Reshaping a minibinder against a bacterial dehydratase

The surface covered by this 72-residue minibinder consisted of a helix and the neighboring edge of a beta sheet on a putative pterin-4-alpha-carbinolamine dehydratase from Halorhodospira halophila. Every structure and binding outcome described here was computed, not measured.

Target sequence: MSLTDKTCVPCQGGVAPMDRQQAEQMLVQVPEWSLDTDARMIYRRFKFRNFIDALSFVNRVTEVAEAEDHHPDILLGYGYAEVRIQTHKIEGLHENDFILAAKVDALGA

Starting binder: SDDRELLFEQRLGKYTISLYYDRRLGWFIVEIFNRDTESRMRIYLNAPRSRPQRLNFPLGKKYSFTVDFPRS

In silico complex, binder last:
């Protein structure tokens, strides 16, 4: 079943974050995303012609994040938007992070 | 942190929208806080002089907000 067919669920604070091997297995489904050095966050930089196109993409990501009730941090600059996803409550990665990443990819950036 | 200066804050329905300037990074931060779910999203703006000074951000289908960035 594709990640985009799933919905983010509330993450309980007692849940252990994924370890690196689990996160790497999930990355197979979102291969354009990168894992940070501590395996606590995934990120992908999207490129655009100008600031306005990057902002438009960020606004679409915001819509998805609100619909899923799971939110990234975003670095926005001229010609790029870098989406950075983690689950702050558990200080690491959860399946929700990969579900959100897949839905961000589906925006057709 | 102490390196972040709150420039303004506004309420828009269930959301609190805050604009910070982070002196360490030299970036602006737009923070969208949902008071009902206590979740937040941060947009770090690395576009100091080439960005428009006024940006409109849609927020879902029902809301939008405008951020006026201070002149440097």
């Amino acid at each position: 079943m594709s990640l985009t067919d799933k919905t983010c669920v509330p993450c309980q604070g007692g849940v252990a974050p994924m370890d690196r091997q689990q996160a790497e297995q999930m990355l197979v489904q979102v291969p354009e995303w990168s894992l940070d050095t501590d395996a606590r966050m995934i990120y992908r930089r999207f490129k655009f012609r100008n600031f306005i196109d990057a902002l438009s993409f960020v606004n679409r990501v915001t819509e998805v994040a609100e619909a899923e009730d799971h939110h990234p941090d975003i670095l926005l600059g001229y010609g790029y938007a870098e989406v950075r996803i983690q689950t702050h409550k558990i200080e690491g990665l959860h399946e929700n992070d990969f579900i959100l990443a897949a839905k961000v990819d589906a925006l057709g950036a | 942190s102490d390196d972040r200066e709150l420039l303004f804050e506004q309420r828009l329905g269930k959301y609190t929208i805050s604009l910070y300037y982070d002196r360490r990074l030299g970036w602006f931060i737009v923070e969208i806080f949902n008071r009902d779910t206590e979740s937040r999203m941060r947009i770090y703006l690395n576009a100091p002089r080439s960005r428009p000074q006024r940006l409109n951000f849609p927020l879902g289908k029902k809301y939008s907000f405008t951020v006026d960035f201070p002149r440097s």

At the start, binder strand 4 paired with the target's sheet through backbone hydrogen bonds to target I74 and L76, while strand 5 lay against the helix. Each design was made from, and compared with, the best one so far, called the template.

Design 1 introduced P58R in strand 5, where the proline rested against target N59. The mutation was predicted to strengthen binding and entered the template. R58 kept that contact and added backbone hydrogen bonds to target N59 and T62. Proline has no amide hydrogen to donate, so the gain probably came from freeing the backbone.

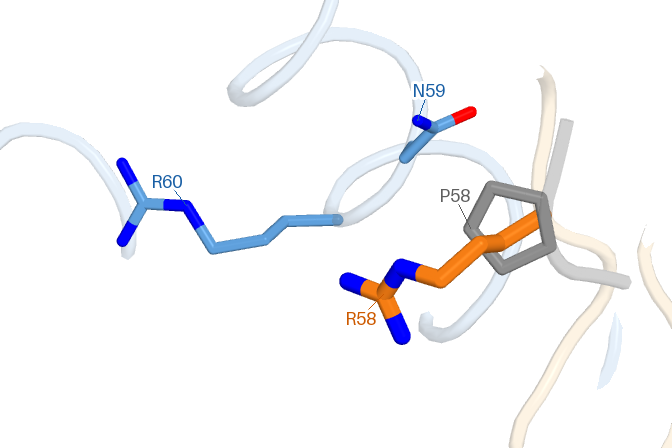
P58R beside target N59 and R60, with the old side chain gray, the new one orange and target residues blue. The close-ups each come from a single predicted structure, whose polar contacts are dashed; some don't hold up in repeat predictions, and the text doesn't count them.

Design 2 tried R58K, replacing the arginine that now bonded to target N59 and T62. Predicted binding was essentially unchanged, and R58 stayed. Lysine made the same contacts, suggesting that arginine's particular head group mattered little.

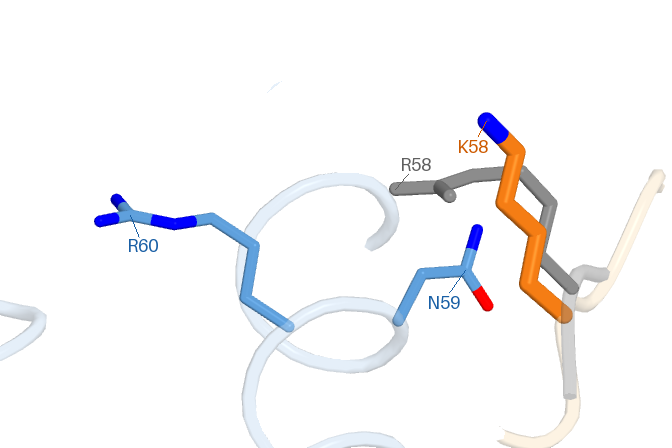
R58K with target N59 and R60.

Design 3 combined M41V and R42Y in strand 4 with R51I in a loop. The methionine had touched target T62, H71 and P72, binder R42 had made backbone bonds to target D73 and I74, and binder R51 had met target F51. The model showed no clear change in binding, so the template stood. The shorter valine lost target T62, while the other two positions kept their partners. Backbone bonds can survive a side-chain swap, which may explain the tolerance at position 42.

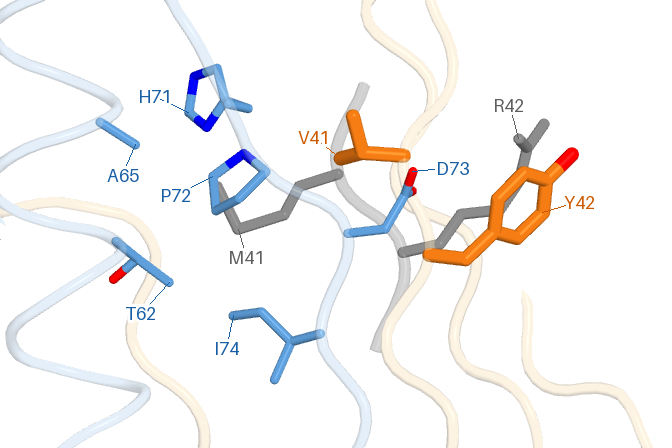
M41V and R42Y among target T62, A65 and H71 through I74.

Design 4 carried N46E, P52S and R58F. Binder N46, in strand 4, had hydrogen-bonded to target L76 and Y80, the loop proline had touched target F51 and I52, and the arginine had engaged target N59 and T62. Modelled binding stayed level, and none was kept. Glutamate preserved both bonds, serine made no lasting contact, and phenylalanine retained the backbone bond to target N59. A positive charge at binder position 58 thus seemed dispensable.

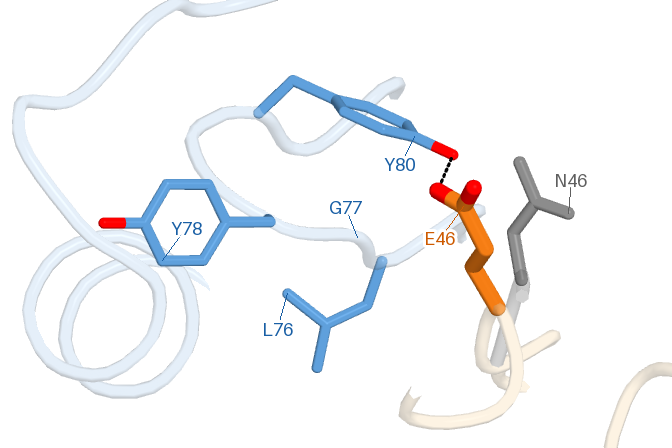
N46E near target L76, G77, Y78 and Y80.

Design 5 made the single mutation L45V in strand 4, where leucine leaned on target L76. This was predicted to strengthen binding, and it became the template. Valine touched both target F51 and L76, and binder I43 reached target I74, although binder R51 and P52 left target F51. Beta-branched residues favor strands, so valine may have steadied the paired edge.

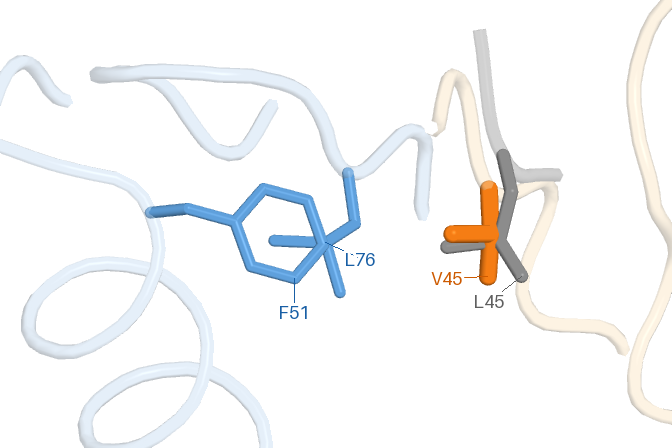
L45V with target F51 and L76.

Design 6 paired N46S with N56E in strand 5. The asparagines had made backbone hydrogen bonds to target L76 and N59, respectively. With computed binding about the same, the template was retained. Both bonds persisted, and new contacts from binder P48 and S50 may have offset losses at target L76 and E66.

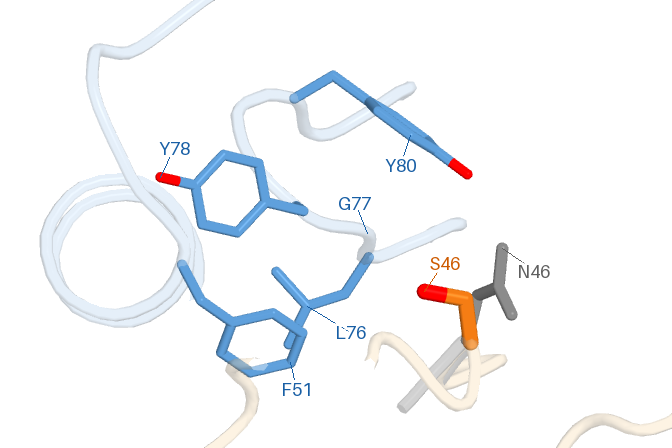
N46S near target F51, L76, Y78 and Y80.

Design 7 brought together M41K, V45Y and the loop mutation K61E. The methionine had lain against target T62, A65 and H71, the valine against target F51 and L76, and the lysine against target E63. The set was predicted to weaken binding greatly and was discarded. The binder could not be placed reliably, leaving no contacts to interpret. A partly buried charge at position 41 or crowding at 45 was plausible, but no mutation could be singled out.

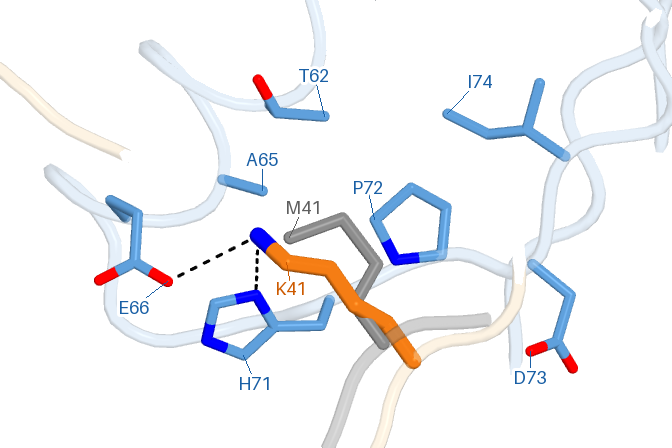
M41K with target T62, A65, E66 and H71 through I74.

Design 8 tested N46S alone, at the residue paired with the backbone of target L76. It made no appreciable difference to predicted binding and was set aside. Serine kept the pairing, while contact with target F51 shifted from binder V45 to binder R51 and P52. Position 46 apparently contributed mainly through its backbone.

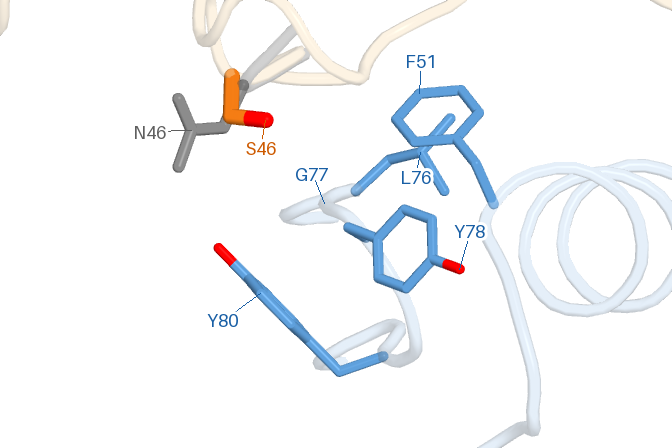
N46S alongside target F51, L76, G77 and Y80.

Design 9 joined N56E and L59I in strand 5, where the asparagine had bonded to target N59 and the leucine had touched target E66. Together they were predicted to strengthen binding slightly, and both were carried forward. Isoleucine reached target T62 as well as E66, whereas glutamate only grazed the helix and binder R58 lost its bond to target T62. Broader packing by isoleucine may have outweighed those losses, though it was not tested alone.

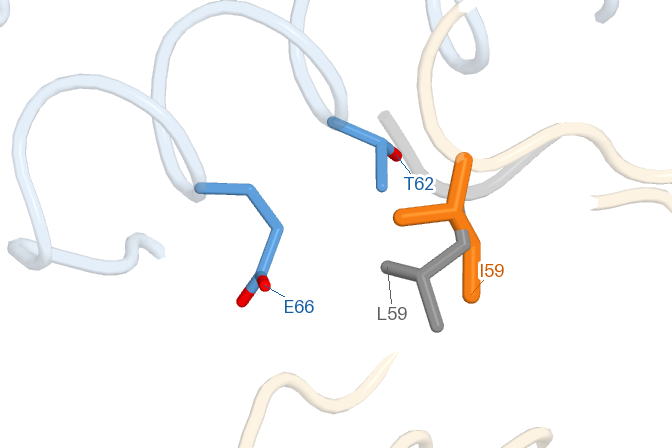
L59I against target T62 and E66.

Design 10 comprised S39D in strand 4, V45L and R58M. The serine had brushed target E66, D69 and H71, the valine had touched target F51, and the arginine had bonded to target N59. A large weakening of binding was predicted, so the template held. Methionine kept the backbone bond, leucine traded target F51 for L76, and aspartate skimmed target H71 and H88. Binder Y15, W27 and I43 also lost packing. Repulsion between aspartate and the acidic target patch could have contributed, as could undoing L45V.

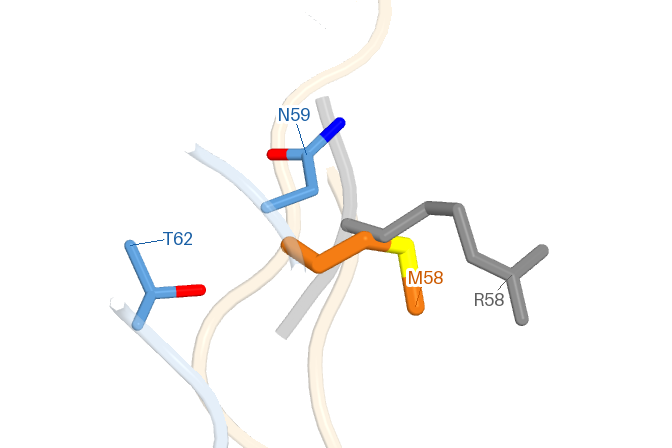
R58M beside target N59 and T62.

Design 11 applied E56Y and R58P. The glutamate had made only glancing contact with target L55 and N59, while the arginine held its backbone bond to target N59. This pair was predicted to weaken binding sharply and was dropped. Tyrosine gained a backbone bond to target N59, but proline made none, and binder I59 lost target T62. The result fitted the idea that position 58 needed a free amide, although tyrosine's share was unknown.

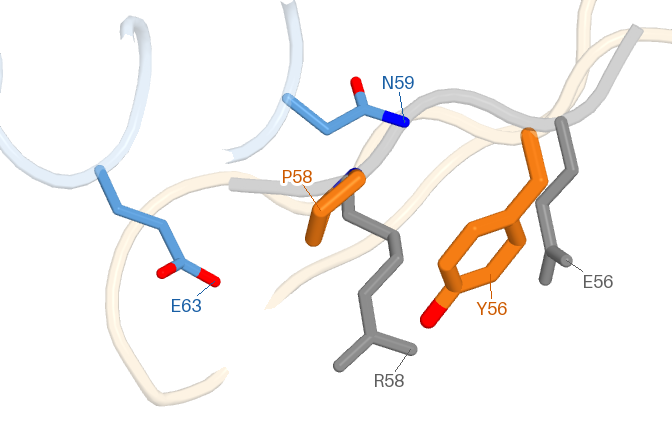
R58P and E56Y with target N59 and E63.

Design 12 grouped N46S with the loop mutations A47L and R71A. The asparagine had paired with target L76, the alanine had scarcely reached target F51, and the arginine had no regular partner. Predicted binding strengthened a little, and all three joined the template. Serine kept the pairing, binder A71 stayed off the interface, and leucine settled against target F51. Since N46S alone had been neutral, hydrophobic contact with that ring was a reasonable but unproven explanation.

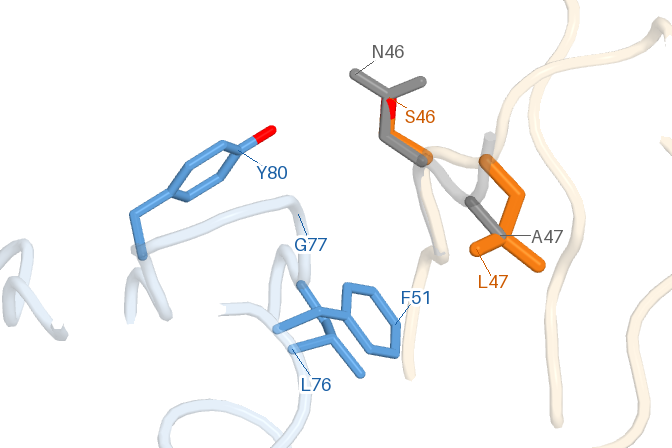
N46S and A47L near target F51, L76, G77 and Y80.

Design 13 placed R40P in strand 4, where arginine lightly touched target H71. It was predicted to weaken binding and was not adopted. Proline made no stable contact, and despite some gains elsewhere, binder Y15 and N34 lost contacts with target E66 and binder M41 lost target P72. Proline probably distorted the strand leading into the paired edge.

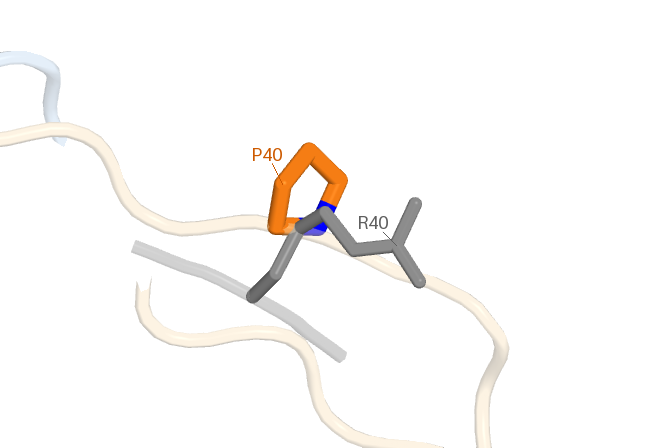
R40P, with no target residue near enough to draw.

Design 14 contained T37H in a loop and L55Y and I59E in strand 5. The threonine had touched target D69, the leucine target F51 and L55, and the isoleucine target T62. The combination was predicted to weaken binding severely, leaving the template in place. No dependable bound arrangement emerged. Tyrosine may have crowded the hydrophobic patch, or glutamate may have been repelled by target E66, but the effects could not be separated.

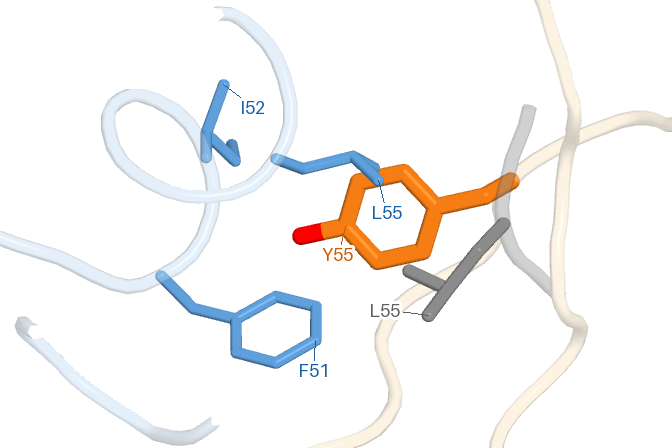
Binder L55Y with target F51, I52 and L55.

Design 15 examined Y44L in strand 4. The tyrosine had covered target D73 and L75 while its backbone paired with target I74 and L76. Binding was expected to remain about the same, and Y44 stayed. Leucine lost target D73 but preserved the pairing and the contact with target L75, which appeared to be enough.

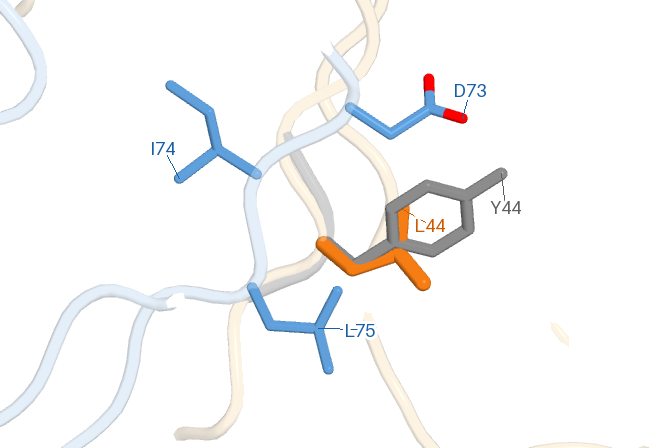
Y44L across from target D73, I74 and L75.

Design 16 introduced S1D and S50G in loops and Q53H in strand 5, all at residues without persistent target contacts. These mutations were predicted to strengthen binding slightly and were kept. The new residues did not engage the target either, so the contacts did not explain the gain.

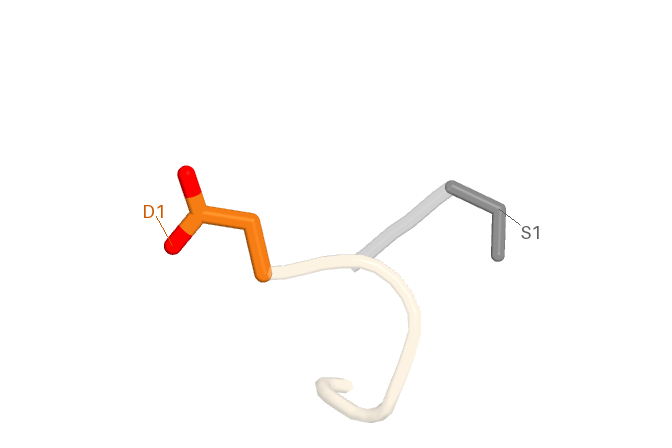
S1D, with the old binder laid onto the new pose and no target residue near enough to draw.

Design 17 revisited R58K, with arginine still touching and hydrogen-bonding to target N59. Predicted binding hardly moved, and the template kept R58. Lysine reproduced both interactions, again pointing to the backbone.

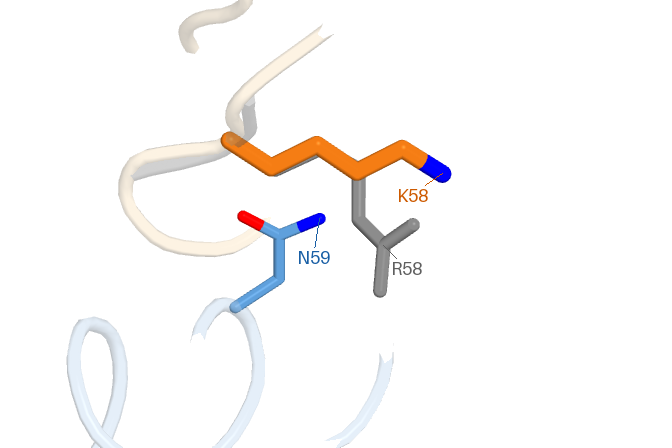
R58K next to target N59.

The best overall was design 16, which carried S1D, L45V, N46S, A47L, S50G, Q53H, N56E, P58R, L59I and R71A. It had a confidently modelled interface and was predicted to bind far more strongly than the starting binder.

Final binder: DDDRELLFEQRLGKYTISLYYDRRLGWFIVEIFNRDTESRMRIYVSLPRGRPHRLEFRIGKKYSFTVDFPAS

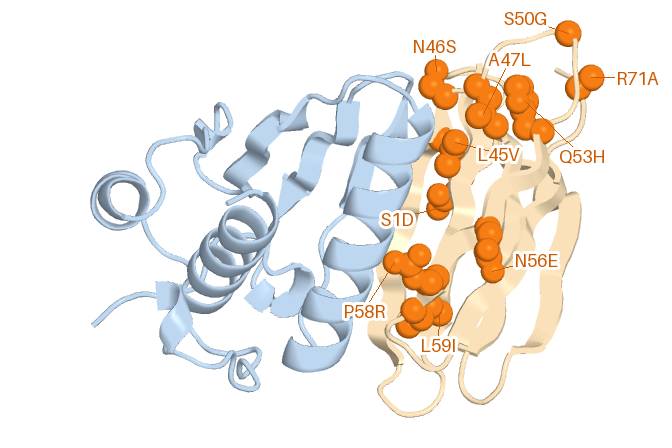
The final complex, with the target pale blue, the binder pale orange and side chains that differ from the start as orange spheres.

For this target, the predictions favored a binder that extended the sheet, with the backbone of binder positions 42, 44 and 46 bonded to target I74 and L76 and some freedom in those side chains. They favored hydrophobic residues in between: binder M41 and I43, and a compact valine at 45. Along the helix, the preferred design set leucines at binder positions 47 and 55 against target F51, binder F57 against target L55, and binder I59 against target T62 and E66, with binder Y15 and N34 hydrogen-bonding to that glutamate. Binder position 58 appeared to need a backbone able to bond to target N59, with arginine and lysine serving equally.

The predictions disfavored proline at binder positions 40 and 58. Less certainly, because these came only in combinations, they argued against acidic residues at 39 and 59, lysine at 41, and tyrosine at 45 or 55.